Tuning an antibody against the FDX-ACB domain of phenylalanine--tRNA ligase

The starting design is an antibody Fv whose heavy-chain and light-chain loops close around the last helix of its target and the tail that follows it. The target is the FDX-ACB domain of the phenylalanine--tRNA ligase beta subunit from Leptospira biflexa serovar Patoc. Every structure and binding outcome described here is computed, not measured.

Target sequence: SHFPQGQLDLSLIMNESDPTESFANLVKTLRIPELESVFVQTIFQGESVGEGKKSVTYRFILMSYDKTFTQDRFKELSDRLVETAKSNGYSLR

Starting design: VH: EVQLVQSGAEVKKPGASVKVSCKASGYTFILFAMHWVRQAPGQGLEWIGYIPPFSGSTTYRRKFQGRVTMTADTSTSTVYMELSSLRSEDTAVYYCARPSDYYSAMAYWGQGTLVTVSS VL: DVQVTQSPSSLSASVGDRVTITCRSSQSLVDSRGTNLLSWYLHKPGKAPQLLIYEASNRASGVPDRFSGSGSGTDFTLTISSLQPEDFATYYCQQGISTTRTFGQGTKVEIK

Predicted starting complex, target first:
């Protein structure tokens, strides 16, 4: 493909014991057509995140079926992922 | 249309447990966490915790850790909150609540369930 | 836990009055996208709480224009521009920045 991939990262604060795959699997149920993959980029624990909590950064790889991603579409997908996280009780880092 | 319908009032003795249900309809159940909030007589609103039905990974306020259990049954679109080792100060109206489609604030509330704990 | 504290605890007002309630947080309520995660609720005895304001300043669906929210960071205000008979109730702020939510202690608005 000659179309550039989109990439975005989303960092979520959750309980230390929460499975990291839960959010990734939930996002897959949304059946976003541009979503090629989602995976855990980093996990961080420390004073800034809080006791008993962790920060998990997810990386989303988006494939465009148009010639280029529009800024509006990219924002729409990013907003949808954020809304899904917030609706499921996660906090953004 | 989003609806949250809770089970009826309960009277319990100290030391017992109570299990309150919240049946959801009008939306995709697995996409939204369900929160529980209570109000004891003469007190303000107190958040108890939430359950995301997809994962089942609950979060409880520390004060309730060890006494509260939340579960979700996706086949009936119903969330349950069980509170054990009941005390008189657990007398309250218990609400289930769901976030809006677009933001995290609780836009939808059940009608409330009065739980009375008395000898 | 993130603490939110309301002021005043109660107030007396007449129909038509401008009412101001404040909410102060022990921590910033701004998330990494710049959103202030503070909401306001109205609660009357015997009824479920009703969402008034989300994300500090946005009115929820069906909420009259006389309700407005303002503020950022740690300091937030709910304003009722012209109090109506149905507005006598207890008002709560609630923070959503932490996975463990907290409500303010409430502000009871009573008829003078």
């Amino acid at each position: 493909s000659h179309f550039p991939q989109g990439q975005l990262d989303l960092s979520l604060i959750m309980n230390e014991s929460d499975p990291t795959e839960s959010f990734a699997n939930l996002v897959k149920t949304l059946r976003i057509p541009e979503l090629e993959s989602v995976f855990v980029q980093t996990i961080f624990q420390g004073e800034s995140v809080g006791e008993g909590k962790k920060s998990v950064t997810y990386r989303f790889i988006l494939m465009s079926y148009d010639k280029t991603f529009t800024q509006d579409r990219f924002k729409e997908l990013s907003d949808r992922l954020v809304e899904t996280a917030k609706s499921n009780g996660y906090s953004l880092r | 249309e989003v609806q949250l319908v809770q089970s009826g009032a309960e009277v319990k003795k100290p030391g017992a447990s109570v299990k309150v249900s919240c049946k959801a309809s009008g939306y995709t159940f697995i996409l939204f966490a369900m929160h529980w909030v209570r109000q004891a007589p003469g007190q303000g609103l107190e958040w108890i915790g939430y359950i995301p039905p997809f994962s089942g990974s609950t979060t409880y306020r520390r004060k309730f850790q060890g006494r509260v259990t939340m579960t979700a049954d996706t086949s009936t679109s119903t969330v349950y909150m069980e509170l054990s080792s009941l005390r008189s100060e657990d007398t309250a109206v218990y609400y289930c609540a769901r976030p809006s489609d677009y933001y995290s604030a609780m836009a939808y509330w059940g009608q409330g369930t009065l739980v009375t704990v008395s000898s | 836990d993130v603490q939110v504290t309301q002021s005043p605890s109660s107030l007396s007002a007449s129909v038509g009055d401008r009412v101001t309630i404040t909410c102060r947080s022990s921590q910033s309520l701004v998330d990494s996208r710049g959103t202030n995660l503070l909401s306001w609720y109205l609660h009357k005895p015997g009824k479920a709480p009703q969402l008034l304001i989300y994300e500090a300043s946005n009115r929820a669906s069906g909420v009259p224009d006389r309700f407005s929210g303002s503020g950022s960071g740690t300091d937030f205000t709910l304003t009722i521009s012209s109090l109506q008979p149905e507005d006598f109730a207890t008002y709560y702020c609630q923070q959503g920045i932490s996975t463990t939510r907290t409500f303010g202690q409430g502000t009871k608005v009573e008829i003078k």

Residues are numbered sequentially along each chain, not by an antibody scheme. Heavy-chain L31, F32, A33, Y50 and P99 gather around target S87, N88 and G89, where the helix ends. Heavy-chain F54 lies against target N25, L26 and T29 on a neighboring helix, and heavy-chain T59 hydrogen-bonds to target N15. Light-chain D31 and R33 form salt bridges with target K86 and D79, respectively, while light-chain S32, I97 and T99 hydrogen-bond to the target's tail at S91 and R93. Each variant is built from and compared with the best design so far, called the incumbent.

1. Versus the starting design, the variant with heavy-chain P99->N and light-chain T99->N is predicted to be about as good a binder. The heavy-chain asparagine keeps proline's contact with target S87 and adds a hydrogen bond to the backbone of target K86. The light-chain asparagine keeps threonine's bonds to target K53 and S91 and also reaches N15. Polar groups must give up water to pair with each other, which may be why the new bonds bring no net gain. Neither edit is carried forward.

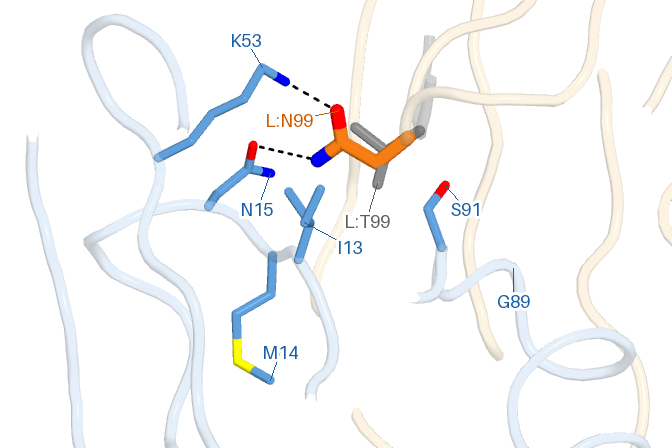
Light-chain T99->N near target N15, K53 and S91, with the old side chain in gray, the new one in orange and target residues in blue. Dashes in these pictures mark polar contacts in a single prediction; the discussion ignores those that don't recur across predictions.

2. With heavy-chain S57->T and light-chain T99->N, the binder's predicted hold on the target is stronger. Heavy-chain S57 only grazes target D18 and P19, whereas threonine, with its extra methyl group, rests against P19. Light-chain N99 again adds a bond to target N15. The packing is a plausible contributor, but neither edit is tested alone. Both enter the incumbent.

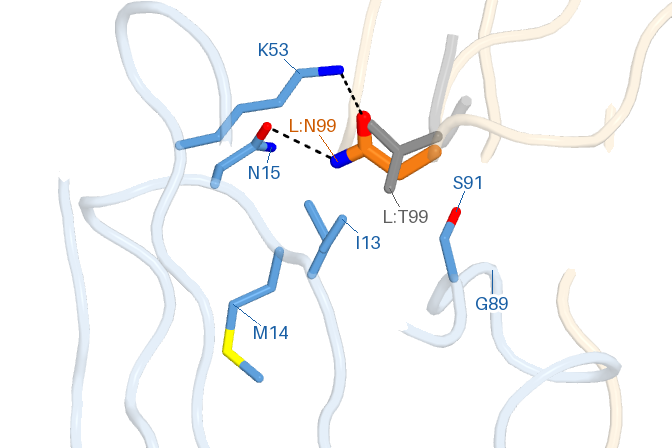
Light-chain T99->N with target I13, N15, K53 and S91.

3. Introduced together, heavy-chain P52->H, T57->N and S104->Q are a large setback for predicted binding. In the incumbent, heavy-chain T57 rests on target P19, while heavy-chain P52 and S104 lie at the fringes of target N88 and K86. The variant cannot be placed reliably on the target, so its contacts are unknown. All three replacements are larger, making crowding a possible cause. The edits are dropped.

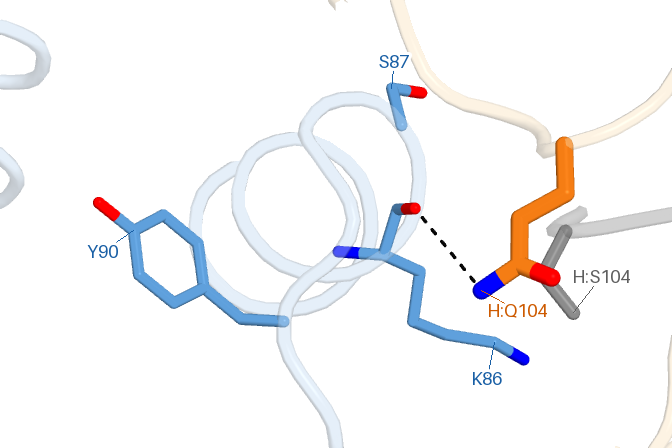
Heavy-chain S104->Q with target K86, S87 and Y90.

4. Relative to the incumbent, heavy-chain A33->H and Y50->A with light-chain I97->L are predicted to strongly disfavor complex formation. Before the edits, heavy-chain A33 and Y50 fit closely against target S87 through G89, and light-chain I97 makes a backbone hydrogen bond with target S91. No trustworthy arrangement emerges afterward. Histidine may be too big for alanine's place, and removing the tyrosine ring may leave target G89 unsupported, but these effects cannot be separated. The incumbent stands.

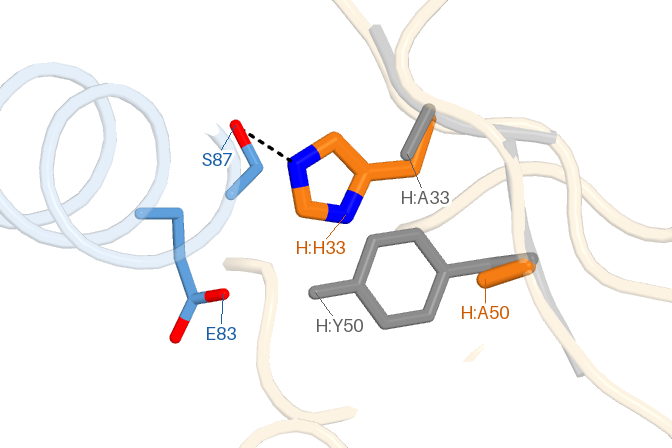
Heavy-chain A33->H and Y50->A with target E83 and S87, the old binder overlaid on the new pose.

5. Next to the incumbent, the heavy-chain F32->H variant is expected to bind slightly better. Phenylalanine simply leans on target S87, while histidine offers a ring that can hydrogen-bond to it. Heavy-chain Y102 also settles against target E83. The small gain belongs to this lone edit, possibly through the new polar contact, and it is kept.

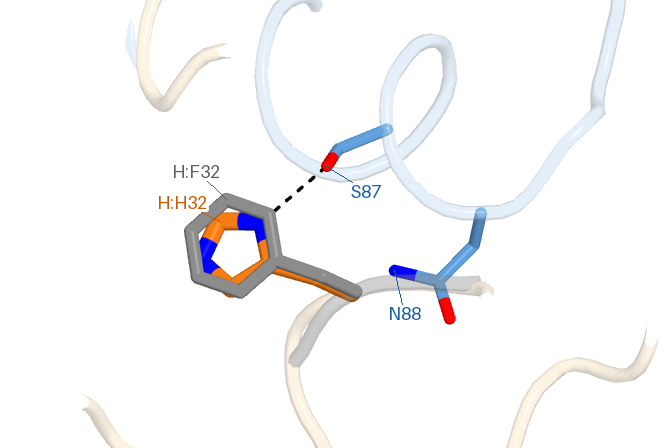
Heavy-chain F32->H beside target S87 and N88.

6. For heavy-chain L31->N and P53->T with light-chain I97->V, predicted binding is weaker than the incumbent's. Heavy-chain N31 keeps the backbone bond to target N88 but loses leucine's contact with target L30. Light-chain V97 preserves the bond to target S91, and heavy-chain position 53 has no lasting contact either way. Next door, however, heavy-chain F54 shifts from target N25 and T29 toward S22, N88 and Y90, and light-chain S32 loses a bond to target R93. Removing a rigid proline may reshape the loop carrying that phenylalanine. None of the edits is kept.

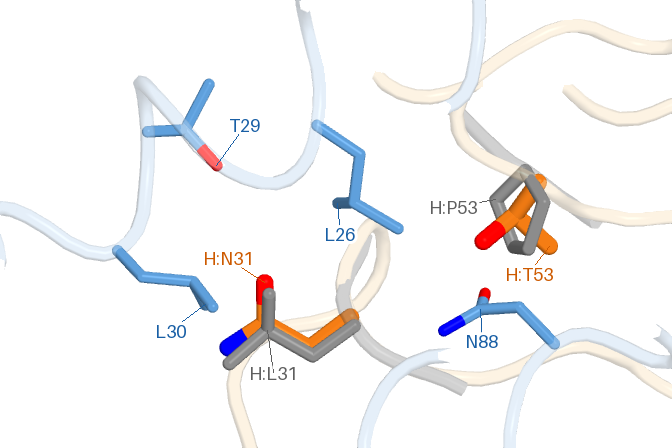
Heavy-chain L31->N and P53->T with target L26, T29, L30 and N88.

7. Versus the incumbent, the variant with heavy-chain I30->T, P52->A and P99->L is predicted to be a slightly stronger binder. The first two positions remain at the margin of target N88, and the leucine touches target S87 more lightly than proline does. Heavy-chain T57 and Y102 also ease away from target P19 and E83. The contacts do not explain the gain. All three edits go forward.

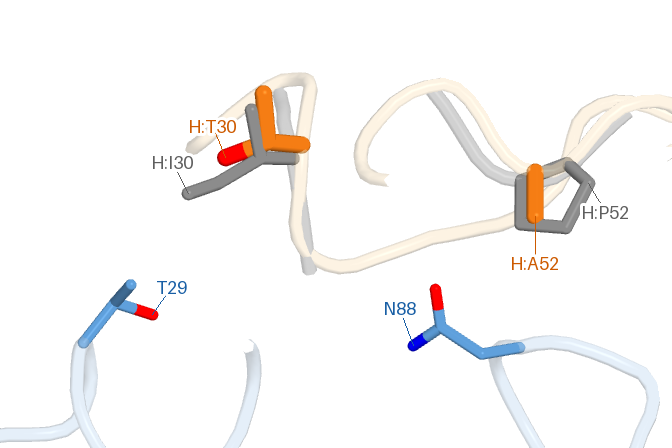
Heavy-chain I30->T and P52->A near target T29 and N88.

8. In the variant with heavy-chain L31->N and light-chain L37->E, the modelled hold on the target is slightly stronger. The asparagine again gives up target L30 while keeping the backbone bond to target N88. Light-chain L37 hardly reaches target K86, but glutamate forms a salt bridge with it, joining light-chain D31. An acid suits a lysine's neighborhood and may supply the gain, though the pair is tested together. Both edits are kept.

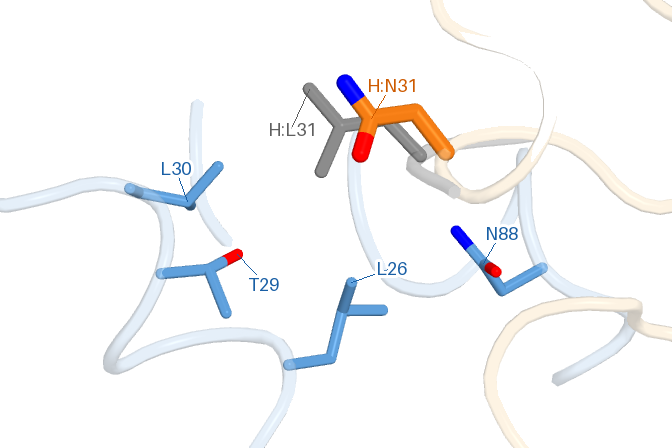
Heavy-chain L31->N with target L26, T29, L30 and N88.

9. Introduced into this binder, heavy-chain A52->Q and T57->R with light-chain S98->H are a predicted setback. Modest contacts give way to more extensive ones. The glutamine hydrogen-bonds to target N88, the arginine forms a salt bridge with target D18 and bonds to N88 and Y90, and the histidine makes a backbone bond with target S91. These contacts do not account for the loss, though immobilizing long polar side chains and stripping their water may cost more than the bonds return. The incumbent stays.

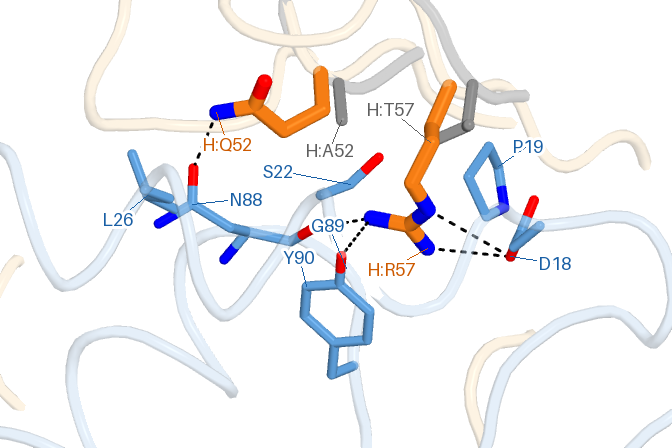
Heavy-chain T57->R and A52->Q with target D18, N88 and Y90.

10. Relative to the incumbent, heavy-chain T57->S with light-chain R33->Y and N99->T is predicted to disfavor complex formation. Tyrosine preserves arginine's packing against target V82 and L92, but replaces the salt bridge to target D79 with hydrogen bonds to S78 and D79. Light-chain T99 keeps target K53 and touches I13, yet loses the bonds to N15 and S91. Heavy-chain S57 hydrogen-bonds to target D18. Either light-chain change could be responsible, and the variant is set aside.

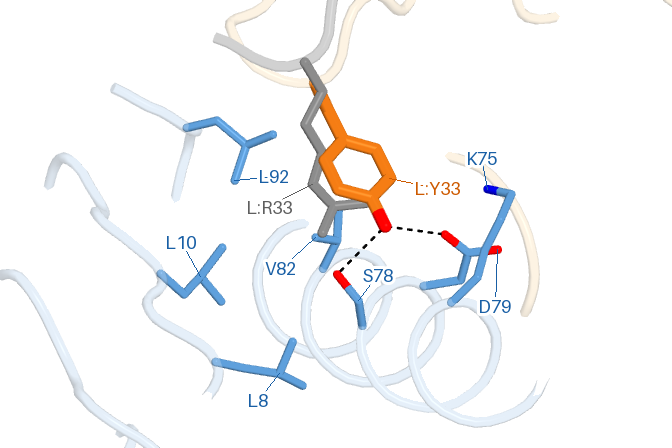
Light-chain R33->Y with target S78, D79, V82 and L92.

11. Next to the incumbent, the variant with light-chain R33->M and E37->Q is expected to bind far worse. Methionine retains contact with target L92 but loses V82 and the salt bridge to D79. Glutamine, though nearly glutamate's shape, scarcely engages target K86, and heavy-chain S104 loses touch with that lysine too. Since both edits remove charge with little change in size, the result suggests that charge pairing along this helix matters. Both are discarded.

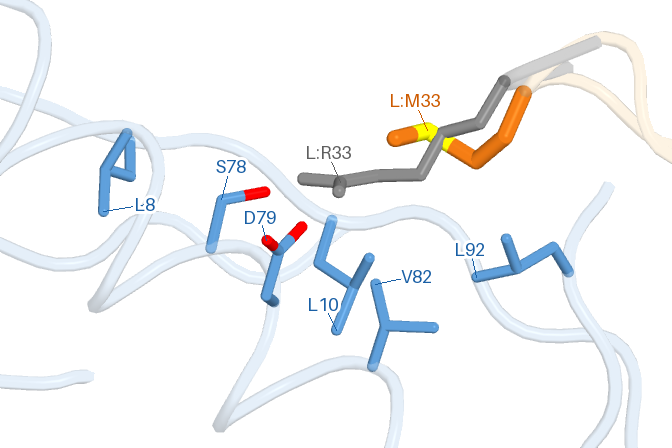
Light-chain R33->M with target S78, D79, V82 and L92.

12. For heavy-chain A33->S, computed binding is weaker than the incumbent's. Serine keeps alanine's backbone-to-backbone bond with target S87 and its contact with N88, and adds a bond to the S87 backbone. Elsewhere, light-chain S98 gains a bond to target K53, while heavy-chain S104 and light-chain D31 lose packing against target K86 and L92. Even a hydroxyl may be costly to bury here, or may nudge the surrounding fit. Alanine stays.

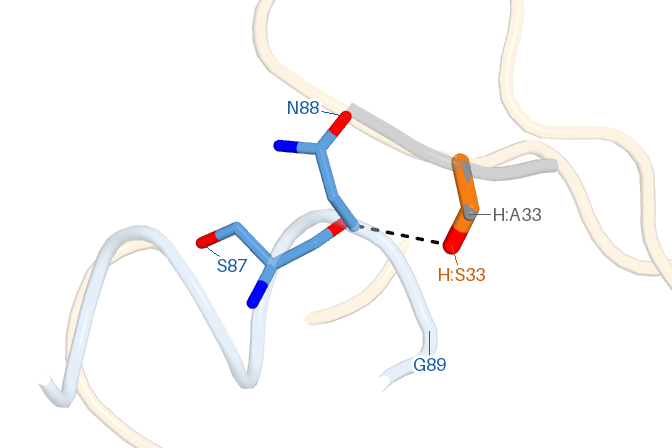
Heavy-chain A33->S beside target S87, N88 and G89.

13. Versus the incumbent, the variant with heavy-chain T30->W, H32->W and Y50->D is predicted to be a much weaker binder. The original residues skirt target L26 and N88, lean on S87 and grip G89, respectively. The variant's placement is too uncertain to read contacts from. The tryptophans may crowd the helix end, and aspartate has neither tyrosine's reach nor its flat surface. The edits are not retained.

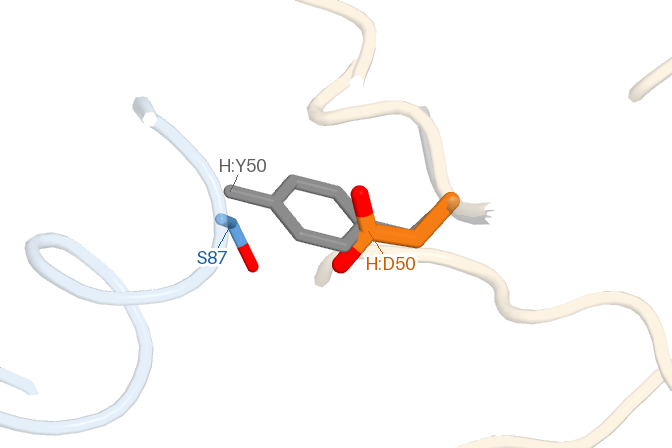
Heavy-chain Y50->D with target S87, the old binder overlaid on the new pose.

14. With light-chain D31->K and R33->L, the predicted hold on the target is far weaker. In the incumbent, these positions form salt bridges with target K86 and D79, and both touch target L92. The variant has no dependable bound structure. A likely reading is that lysine brings positive charge toward target K86 just as leucine removes the partner of target D79. The incumbent is unchanged.

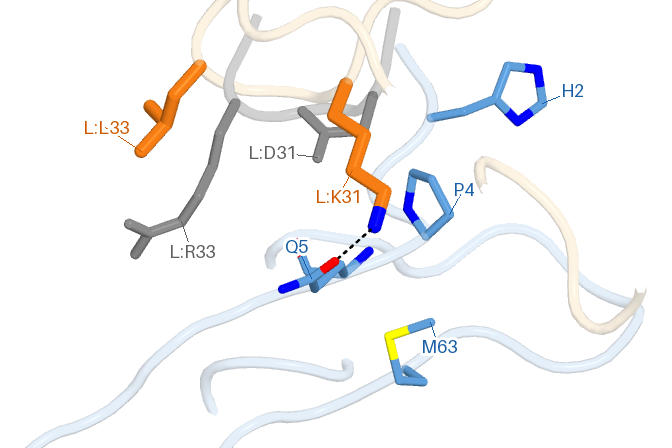
Light-chain D31->K and R33->L with target H2, P4, Q5 and M63, the old binder overlaid on the new pose.

15. Introduced together, heavy-chain H32->F and L99->N with light-chain I97->V are an improvement for predicted binding. In this incumbent heavy-chain H32 only rests against target S87, which phenylalanine also does. Where leucine merely brushes target K86, asparagine bonds to its backbone and lies against target S87. The valine stays peripheral, near target S91. Light-chain E55 gains a salt bridge to target K86, and heavy-chain N31 and Y102 engage target S87 and E83, although light-chain N99 loses its bonds to target N15 and K53. Heavy-chain N99 also appears in the neutral first variant, so any benefit from it may depend on its surroundings. All three edits are kept.

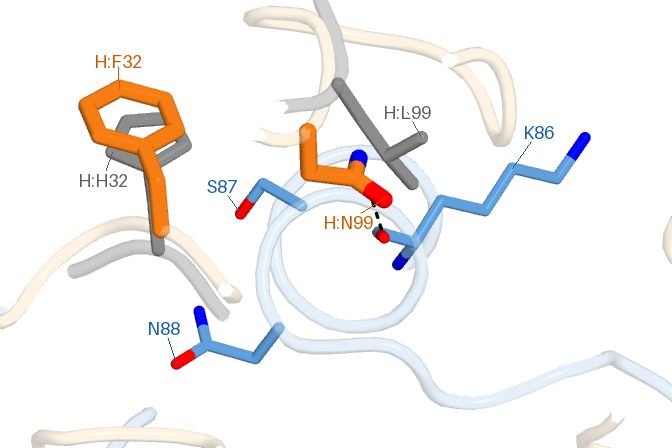
Heavy-chain H32->F and L99->N with target K86, S87 and N88.

16. Relative to the incumbent, heavy-chain F54->L and N99->I with light-chain N99->E are predicted to sharply disfavor complex formation. The replaced residues serve separate patches of the target: the helix bearing N25, L26 and T29, the helix end at K86 and S87, and the surface at I13 and S91. With no reliable placement for the variant, the lost ring, the lost amide and the added charge all remain possible causes. None goes forward.

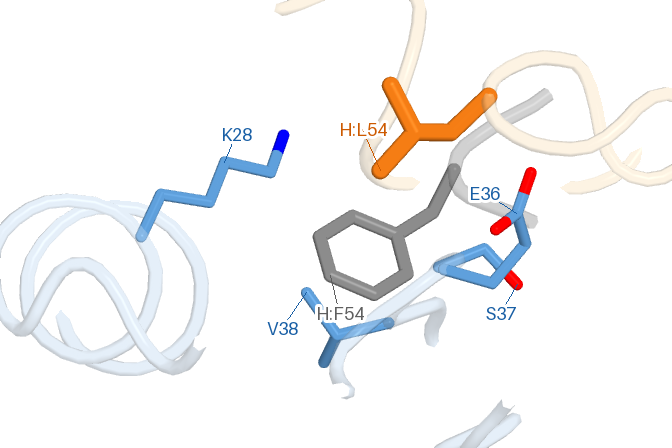
Heavy-chain F54->L with target K28, E36, S37 and V38, the old binder overlaid on the new pose.

17. Next to the incumbent, the light-chain E37->W variant is expected to bind far worse. Tryptophan spreads over target K86, S91 and L92, but glutamate's salt bridge to K86 disappears, as does that of light-chain D31. Light-chain S32 and R33 lose bonds to target R93 and S78, and new bonds from light-chain S98 and N99 do not compensate. The bulky ring probably both removes a charge partner and displaces its own loop. Glutamate stays.

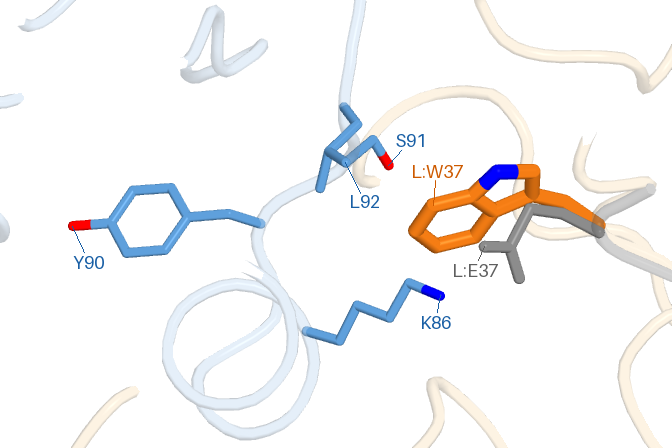
Light-chain E37->W with target K86, Y90, S91 and L92.

18. For heavy-chain T57->S and Y102->K, predicted binding is roughly equivalent to the incumbent's. Serine, like threonine, only skims target D18, P19 and S22. Lysine lies against target E83 as tyrosine does, without forming a salt bridge. Light-chain R33 loses its bridge to target D79 and its contact with V82, and the contacts do not show why this costs so little. The incumbent is retained.

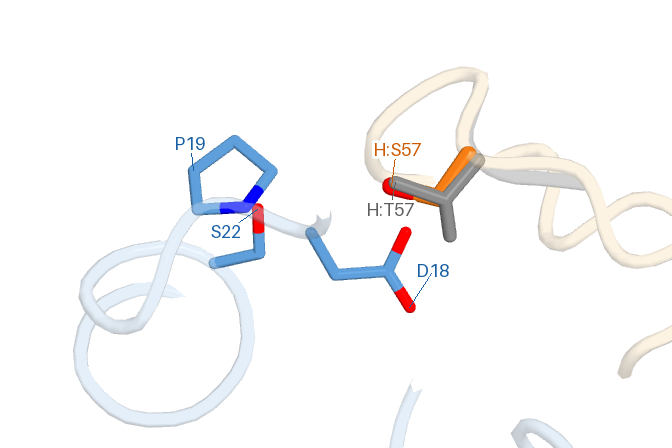
Heavy-chain T57->S near target D18, P19 and S22.

The best design overall is variant 15, which has a confidently modelled interface and is predicted to bind far better than the start. It carries heavy-chain I30->T, L31->N, P52->A, S57->T and P99->N, with light-chain L37->E, I97->V and T99->N. Heavy-chain position 32 has returned to phenylalanine.

Final design: VH: EVQLVQSGAEVKKPGASVKVSCKASGYTFTNFAMHWVRQAPGQGLEWIGYIAPFSGTTTYRRKFQGRVTMTADTSTSTVYMELSSLRSEDTAVYYCARNSDYYSAMAYWGQGTLVTVSS VL: DVQVTQSPSSLSASVGDRVTITCRSSQSLVDSRGTNELSWYLHKPGKAPQLLIYEASNRASGVPDRFSGSGSGTDFTLTISSLQPEDFATYYCQQGVSNTRTFGQGTKVEIK

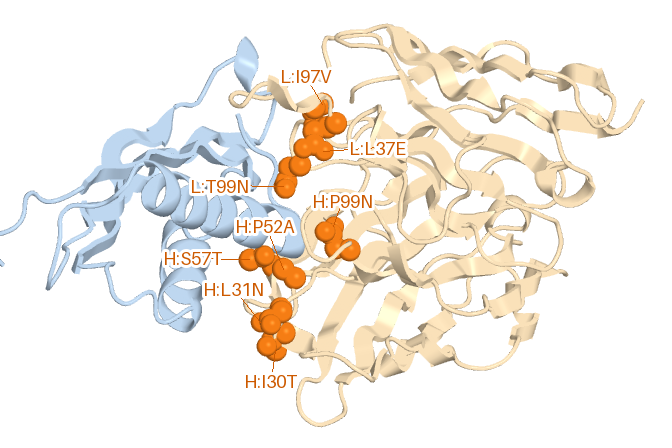
The whole final complex, with the target in pale blue, the binder in pale orange and side chains that differ from the start as orange spheres.

The predictions favor a binder that matches the charges on the target's last helix. That means acids at light-chain positions 31, 37 and 55 around target K86, and an arginine at light-chain position 33 that can pair with target D79 while lying across V82 and L92. At the helix end they favor a close fit, with alanine at heavy-chain position 33, phenylalanine or histidine at 32 and, in the final setting, asparagine at 99. Heavy-chain Y50 and F54 supply aromatic surfaces for target G89 and the neighboring helix, and light-chain N99 sits against target I13 and S91, though evidence for these comes only from combined edits. Heavy-chain position 57 appears to accept serine or threonine, and 102 tyrosine or lysine.

The predictions argue against neutralizing or reversing the light-chain charges, placing a bulky ring at light-chain position 37, or enlarging heavy-chain A33. More tentatively, they discourage large residues at heavy-chain positions 52 and 57 and the loss of heavy-chain P53. Extra hydrogen bonds alone are a poor guide here, since matched charge and an uncrowded fit go more consistently with better predicted binding.